The target was acyl carrier protein from Desulfuromonadales.

Target sequence: MTTHSFAKDIDETTENHQRITKRFVQILNEQWGIDKEKVSGESYFLRDFGADSLDVIELVMALEEDFDIEIYDAEWEKITTVNSVIELIIDKEDRRYYRLY

Starting nanobody, numbered sequentially along the chain: EVQLVESGGGQVETGGSLRLSCQASGSTSSIKNMAWFRQRPGKEREFVATIKISSGRTTYGSSVKGRFTISRDNAKSTVYLQMNSLKPEDTAVYYCYAWLGRSSSWGQGTQVTVSS

Backbone model:
Amino acid sequence: MTTHSFAKDIDETTENHQRITKRFVQILNEQWGIDKEKVSGESYFLRDFGADSLDVIELVMALEEDFDIEIYDAEWEKITTVNSVIELIIDKEDRRYYRLY
Amino acid sequence: EVQLVESGGGQVETGGSLRLSCQASGSTSSIKNMAWFRQRPGKEREFVATIKISSGRTTYGSSVKGRFTISRDNAKSTVYLQMNSLKPEDTAVYYCYAWLGRSSSWGQGTQVTVSS
């Protein structure tokens, strides 16, 4: 039985969110040349960055490689905003963690 | 540098089958994903299927899932697209695509025509 406080669990979750956000913003810069300062959580890939369907598919490939996750076709509809991708990655990493244990 | 050559396109009747091939050459060990895209008349290029080279995991576009199968040979230099239960809506130029992480490569395309 874990003795960790709820505050420590909240801090770890916040640190994971920040790590994932920073890395994802870096991927957008590397793949699409997006200025990191112009990225917000509410940014839409098509509307705000001009990404077409090929760009989105390439993003999915980059995400799977960088985060070592699997993004299934039913989940591709979630690849619409910066926040929706961050939440997807968090969920994928959480599920992977439980599989290891 | 990777070059891709598609083959296997042609004309087939509704309900028929075709198998496309894509042979990669050059720096093929750098390929992380192989994929098929298609461009239907008057439409933008759309995703059909992809295979991740490291794991063999496949992903399909919703319009082809259950009818099309992407696969690769043991040497990982050739990928295939098995197209079953073809419909007139599948008429398109089919393109092979390789993703290398920081770069990508396209084939010249092969025409598939499905007659009603």
């Amino acid at each position: 039985m874990t003795t960790h406080s709820f505050a420590k669990d909240i801090d770890e979750t916040t640190e994971n969110h920040q790590r994932i956000t920073k890395r994802f913003v870096q991927i957008l810069n590397e793949q699409w040349g997006i200025d990191k300062e112009k990225v917000s959580g509410e940014s839409y890939f098509l509307r705000d960055f001009g990404a077409d369907s090929l760009d989105v598919i390439e993003l999915v490939m980059a995400l799977e490689e960088d985060f070592d996750i699997e993004i299934y076709d039913a989940e591709w509809e979630k690849i619409t905003t910066v926040n929706s991708v961050i939440e997807l990655i968090i969920d994928k990493e959480d599920r992977r963690y439980y599989r290891l244990y | 540098e990777v070059q891709l050559v598609e083959s296997g396109g042609g004309q087939v009747e509704t309900g028929g089958s075709l198998r496309l091939s894509c042979q990669a050459s050059g720096s093929t060990s750098s390929i992380k994903n192989m994929a098929w895209f298609r461009q239907r008349p008057g439409k933008e290029r759309e995703f059909v299927a992809t295979i991740k080279i490291s794991s063999g995991r496949t992903t399909y576009g919703s319009s082809v899932k259950g009818r099309f199968t992407i696969s690769r040979d043991n040497a990982k230099s050739t990928v295939y697209l098995q197209m079953n239960s073809l419909k007139p809506e599948d008429t398109a130029v089919y393109y092979c695509y390789a993703w290398l992480g920081r770069s990508s490569s396209w084939g010249q395309g092969t025409q598939v025509t499905v007659s009603s």

All structures and outcomes here were computed predictions, and none was checked by experiment.

The first candidate was K32R+N33H. It was flagged for a possible loss of predicted affinity, and the starting design was kept. In the binder's CDR1, K32 had rested against target E65 and formed a salt bridge with it, whereas R32 only grazed that glutamate. H33 retained the asparagine's contact with target M61 and added packing and a hydrogen bond to E65. The lost charge pair may have outweighed the new bond, though the two swaps were not separated.

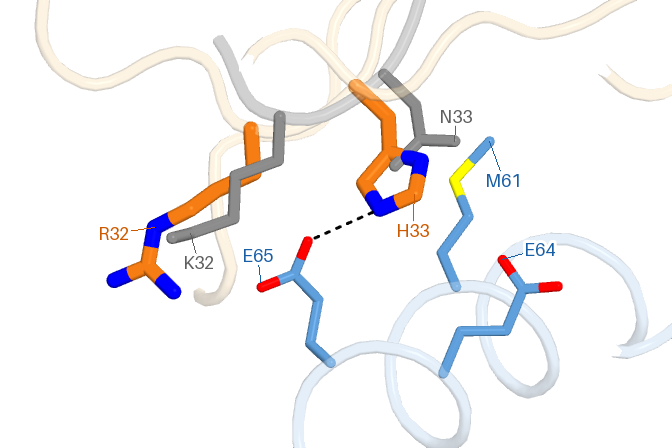
K32R+N33H beside target M61, E64 and E65, with old side chains in gray, new ones in orange and target residues in blue. Here and below, any dashes link polar atoms that lie close in one sampled model; a bond that most other predictions lack is treated as absent in the text.

Next came R102L+S104R, both in CDR3. The predicted affinity conferred by this pair exceeded that of the starting design, and both swaps were carried forward. Binder S104 had scarcely reached target E58, but the longer, positively charged arginine lay against it and formed a salt bridge. Position 102 had no stable contact as either arginine or leucine, so the new charge pair was the likelier source of the gain.

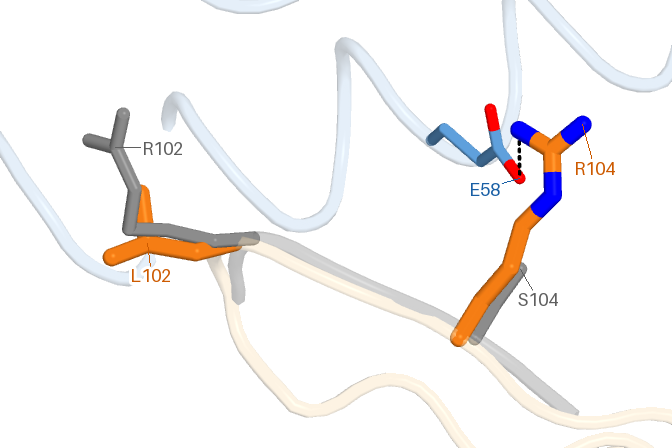
R102L+S104R, shown with target E58.

Per the model, binding after K32R+L102R moved downward relative to the best design so far, and neither swap was kept. This time binder R32 preserved both the packing and the salt bridge with target E65, while position 102, back to arginine, still found no lasting partner. The contacts did not explain the decline.

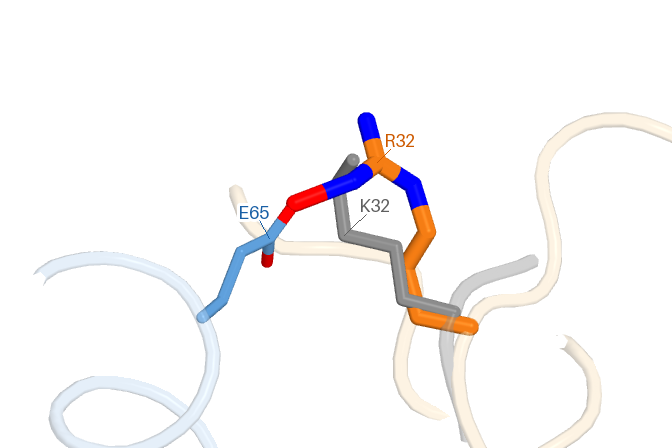
K32R next to target E65.

K32R+Y97Q+R104T was flagged for a possible large loss of predicted affinity and was dropped. The model could not place this binder reliably, leaving only the old contacts to interpret. In CDR3, Y97 had lain against target L54, E58 and M61 and hydrogen-bonded to E58, which also paired with binder R104. Glutamine lacks the broad aromatic face, and threonine lacks the charge and reach. Weakening two holds on the same helix could account for the result, although the CDR1 swap beside target E65 may have contributed.

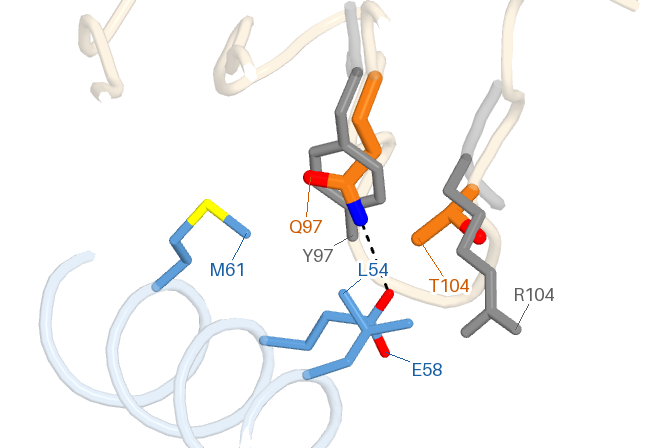
Y97Q+R104T with target L54, E58 and M61.

The affinity computed for N33H+R57K exceeded that of the best design so far, and both swaps were adopted. Binder H33 extended the contact at target M61 to E64 and E65, with a hydrogen bond to E65. In CDR2, K57 kept the arginine's salt bridge to target E64 and its contact with E70, while also touching Y72 and donating a hydrogen bond to the I71 backbone. Nearby, binder K52 gained a hydrogen bond to the target I69 backbone, and binder S55 gained one to E70. These additions apparently outweighed the loss of binder K32's salt bridge and of binder Y97's contact with target L54. N33H had now appeared in both a loss and a gain, suggesting that the accompanying swap mattered.

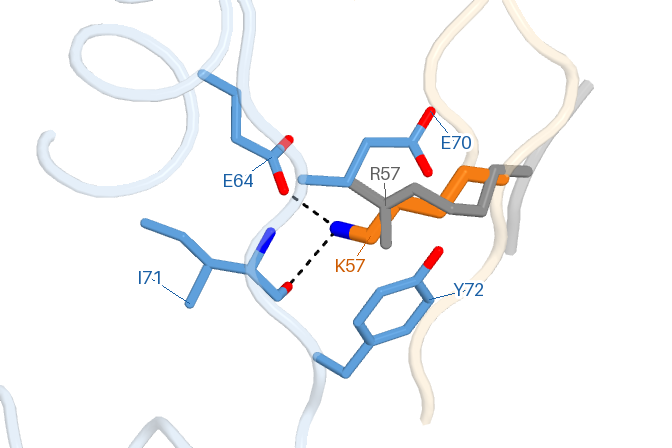
R57K among target E64, E70, I71 and Y72.

After T50D+R104L, modelled binding moved downward, so the best design so far stood. In CDR2, T50 had only brushed target M61, and aspartate there put a negative charge near target E64. Binder R104 had been hydrogen-bonded to target Q31 and paired with E58, but leucine could do neither and hardly touched E58. Binder H33 also shifted its hydrogen bond from target E65 to E64 and lost its packing on both. Repulsion and the missing salt bridge plausibly cost more than was recovered by new contacts from binder T59 and Y60 to target Y72 and D73.

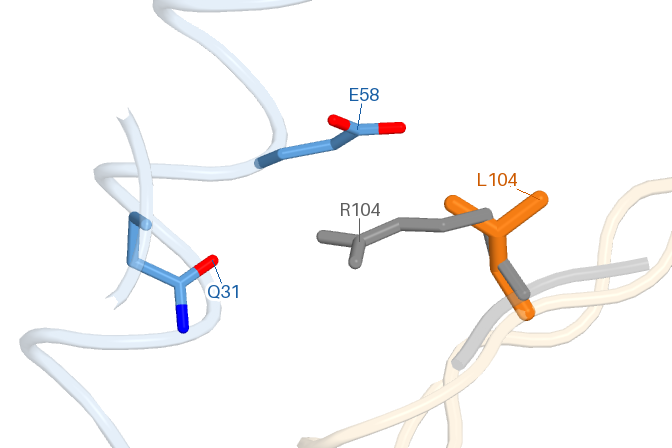
R104L with target Q31 and E58.

The CDR2 candidate S55T+T59V was flagged as possibly neutral for predicted affinity and was not carried forward. Binder T55 retained a hydroxyl and, with it, the hydrogen bond to target E70. V59, similar in shape to threonine, stayed against target D73 and W76 and added Y72, while binder Y97 regained target L54. Both positions seemed to tolerate these conservative changes, but the extra contacts brought no evident benefit.

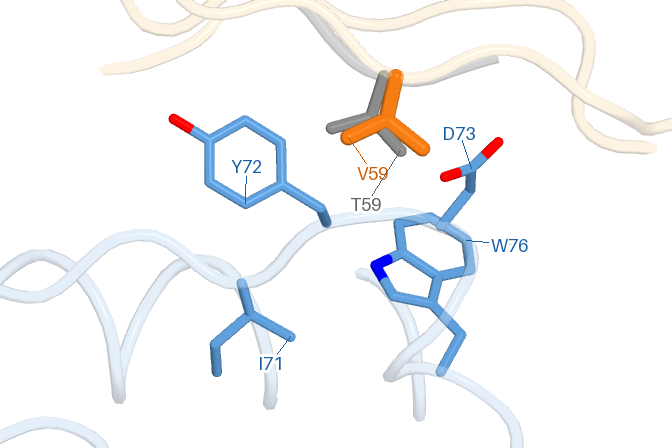
T59V beside target I71, Y72, D73 and W76.

The expected affinity with K57S+L102K trailed that of the best design so far, and the pair was set aside. Binder S57 still touched target E70 but gave up the lysine's salt bridge to E64, its contact with Y72 and its hydrogen bond to the I71 backbone. Position 102 had no persistent contact before or after. The simplest reading was that serine was too short to span the target's helix and the adjoining loop.

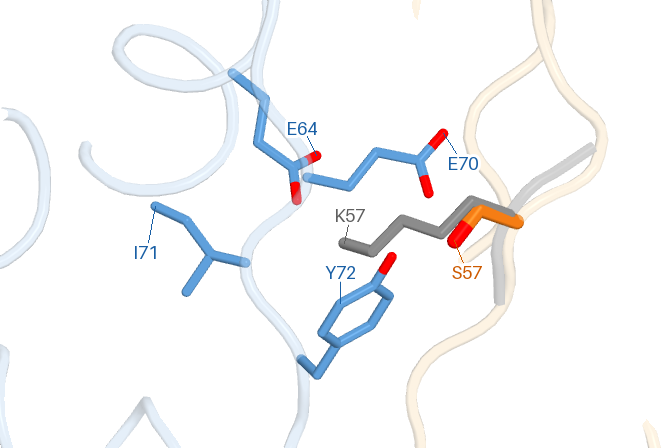
K57S with target E64, E70, I71 and Y72.

Per the model, S55G+K57Q moved binding downward, and it was not retained. Glycine removed the binder hydroxyl that had bonded to target E70. Binder Q57 stayed against E70, but offered target E64 a neutral hydrogen bond in place of a salt bridge and no longer engaged I71 or Y72. Either change could have loosened CDR2's hold on the target loop.

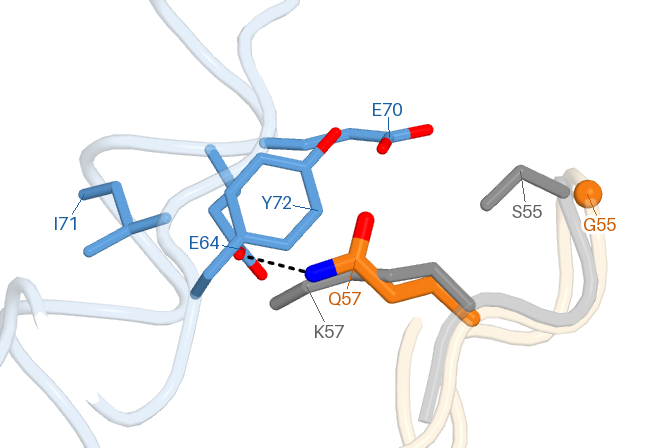
S55G+K57Q near target E64, E70, I71 and Y72.

K32Y+H33M+K52V drew a flag for a possible large loss of predicted affinity and was discarded. No dependable arrangement of the complex emerged. Previously, binder K32 had touched target E65, binder H33 had sat against M61, E64 and E65 with a hydrogen bond to E65, and binder K52 had bonded to the I69 backbone. The swaps removed two positive charges and the donors for both bonds. A more hydrophobic surface probably suited this acidic patch poorly, though no single swap could be blamed.

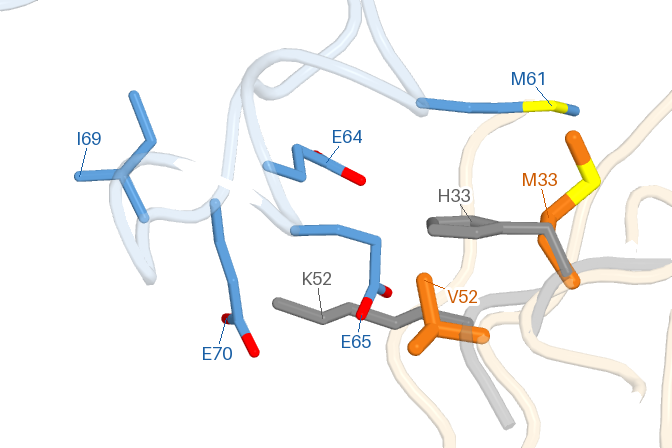
H33M+K52V laid onto the earlier design's pose, with target M61, E64, E65, I69 and E70.

The predicted affinity conferred by K52R+K57F+S103P exceeded that of the best design so far, and all three swaps were kept. Binder R52 traded the lysine's bond to the target I69 backbone for one to the E64 backbone, plus salt bridges with E65 and D68, as arginine's broad charged tip can serve several partners. Binder F57 gave up the lysine's polar bonds and laid its ring against target E64, E70, I71 and Y72. Binder T59 gained contact with target Y72 and the binder Y60 backbone bonded to D73, while binder S55 lost its bond to E70. Position 103 in CDR3 had no regular contact as serine or proline. The contacts suggested that charge pairing at 52 and aromatic packing at 57 worked well together, but neither was tested alone.

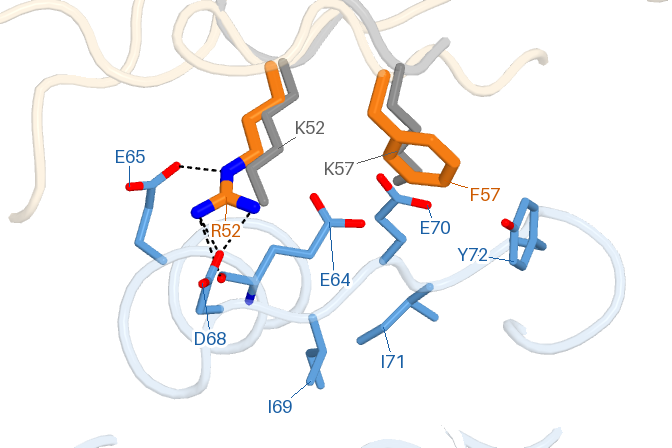
K52R+K57F with target E64, E65 and the loop from D68 to Y72.

After R52Y+L102V, modelled binding moved sharply downward, and the candidate was rejected. Its position on the target was too uncertain to read contacts from. Tyrosine could not reproduce binder R52's salt bridges to target E65 and D68, which offered a likely explanation. However, binder L102 touched target Q31 in the best design so far, so shortening it may also have mattered.

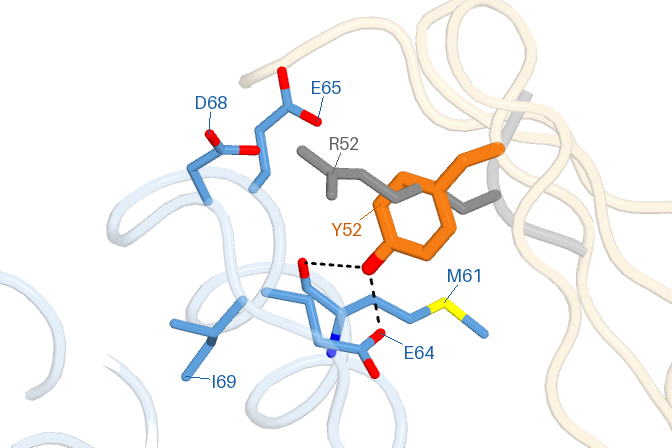
R52Y beside target M61, E64, E65, D68 and I69.

R52F+F57V was flagged for a possible steep fall in predicted affinity and was not kept. Again the model settled on no trustworthy complex. Phenylalanine at binder 52 offered no charge to target E65 and D68, and valine at binder 57 had much less surface to lay over target E64 and the E70 to Y72 stretch. Both changes probably undermined CDR2, in unknown proportions.

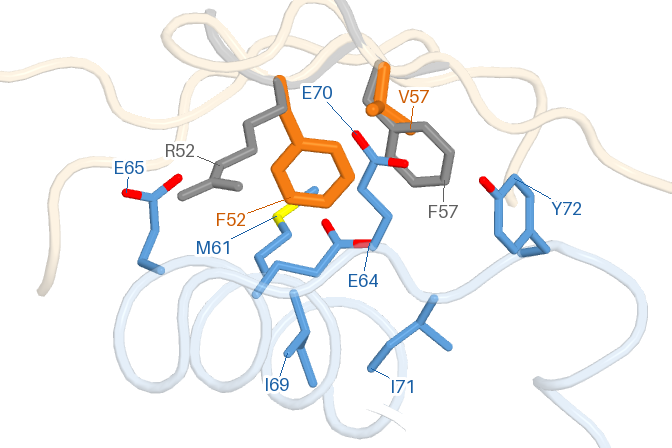
R52F+F57V laid onto the earlier design's pose, with target M61, E64, E65 and I69 to Y72.

The affinity computed for H33Y+T59I trailed far behind that of the best design so far, which stayed in place. The new contacts could not be assigned with confidence. Binder H33 had fitted against target M61, E64 and E65, hydrogen-bonding to E65 and the M61 backbone, while binder T59 had lain against target Y72, D73 and W76. Since valine had been tolerated at 59, suspicion fell more on the bulky tyrosine at 33, although the larger isoleucine might also have crowded its site.

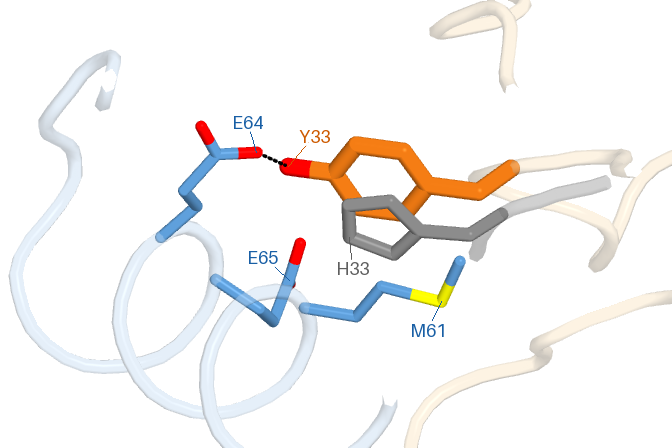
H33Y with target M61, E64 and E65.

Per the model, binding after F57S+R104V moved downward, and neither swap was adopted. Binder S57 made a hydrogen bond to target E70 in place of the ring's broad packing, and binder V104 only skimmed target E58, with no salt bridge. Binder T59 and Y60 lost their respective contacts with target Y72 and D73. Binder R52 picked up packing on target E64 and a bond to the I69 backbone, apparently too little to compensate.

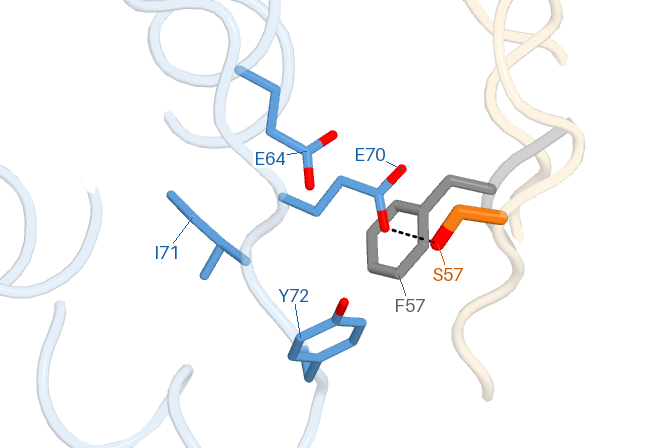
F57S beside target E64, E70, I71 and Y72.

H33N+R52K+R104S, which restored three starting residues, was flagged for a possible loss of predicted affinity and was left behind. Binder N33 touched only target M61. Binder K52 made glancing contact with target E64, E65 and I69, and binder S104 hardly reached E58. Binder K32 recovered its salt bridge to target E65, but the result suggested that H33, R52 and R104 were worth more as a group.

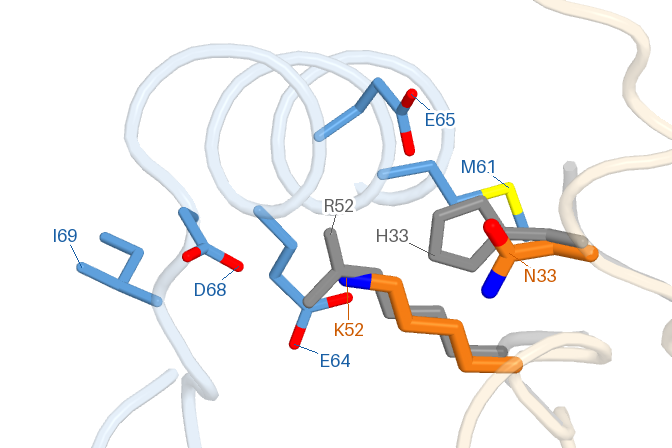
H33N+R52K with target M61, E64, E65, D68 and I69.

The best design overall carried N33H+K52R+R57F+R102L+S103P+S104R. It was predicted to bind far better than the starting nanobody, and its interface was modelled with confidence.

Final sequence: EVQLVESGGGQVETGGSLRLSCQASGSTSSIKHMAWFRQRPGKEREFVATIRISSGFTTYGSSVKGRFTISRDNAKSTVYLQMNSLKPEDTAVYYCYAWLGLPRSWGQGTQVTVSS

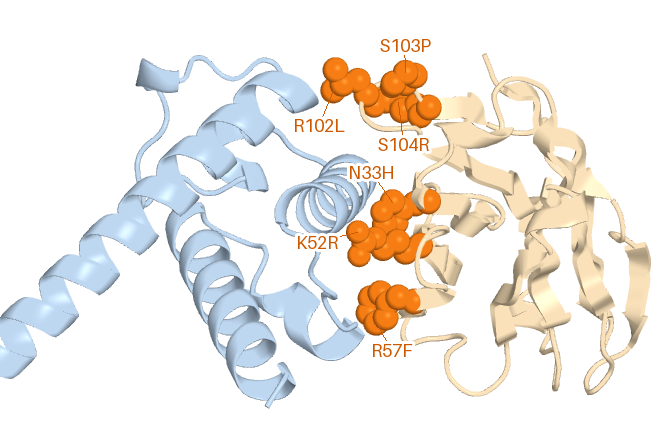
The whole final complex, with the target in pale blue, the binder in pale orange and the side chains that differ from the start as orange spheres.

The predictions favored a binder that met this acidic target with well-placed positive charges around an aromatic core. Arginine suited binder position 52, facing target E65 and D68, and position 104, facing target E58. Histidine at binder 33 supplied compact packing and hydrogen bonds around target M61 and E65. Position 57 did best with a side chain able to cover target E64 and the loop through Y72, with phenylalanine in the best combination, while threonine or valine served at binder 59. The core came from the starting design: binder Y97 and W99 lay along the helix around target E58 and M61, and framework F37, F47 and W106 covered target L54, I57 and W76, with binder K65 paired to target D73 alongside. Of these, only Y97 was ever varied.

The predictions disfavored candidates with uncharged residues at binder 52 or 104, serine, valine or glutamine at 57, tyrosine or methionine at 33, glutamine at 97, a replacement for K32, or an aspartate at 50 near target E64. Because every candidate combined swaps, each of these preferences remained an inference. Added positive charge was not enough by itself, and the favored side chains were those that reached a particular carboxylate or fitted closely against the target's helix and loop.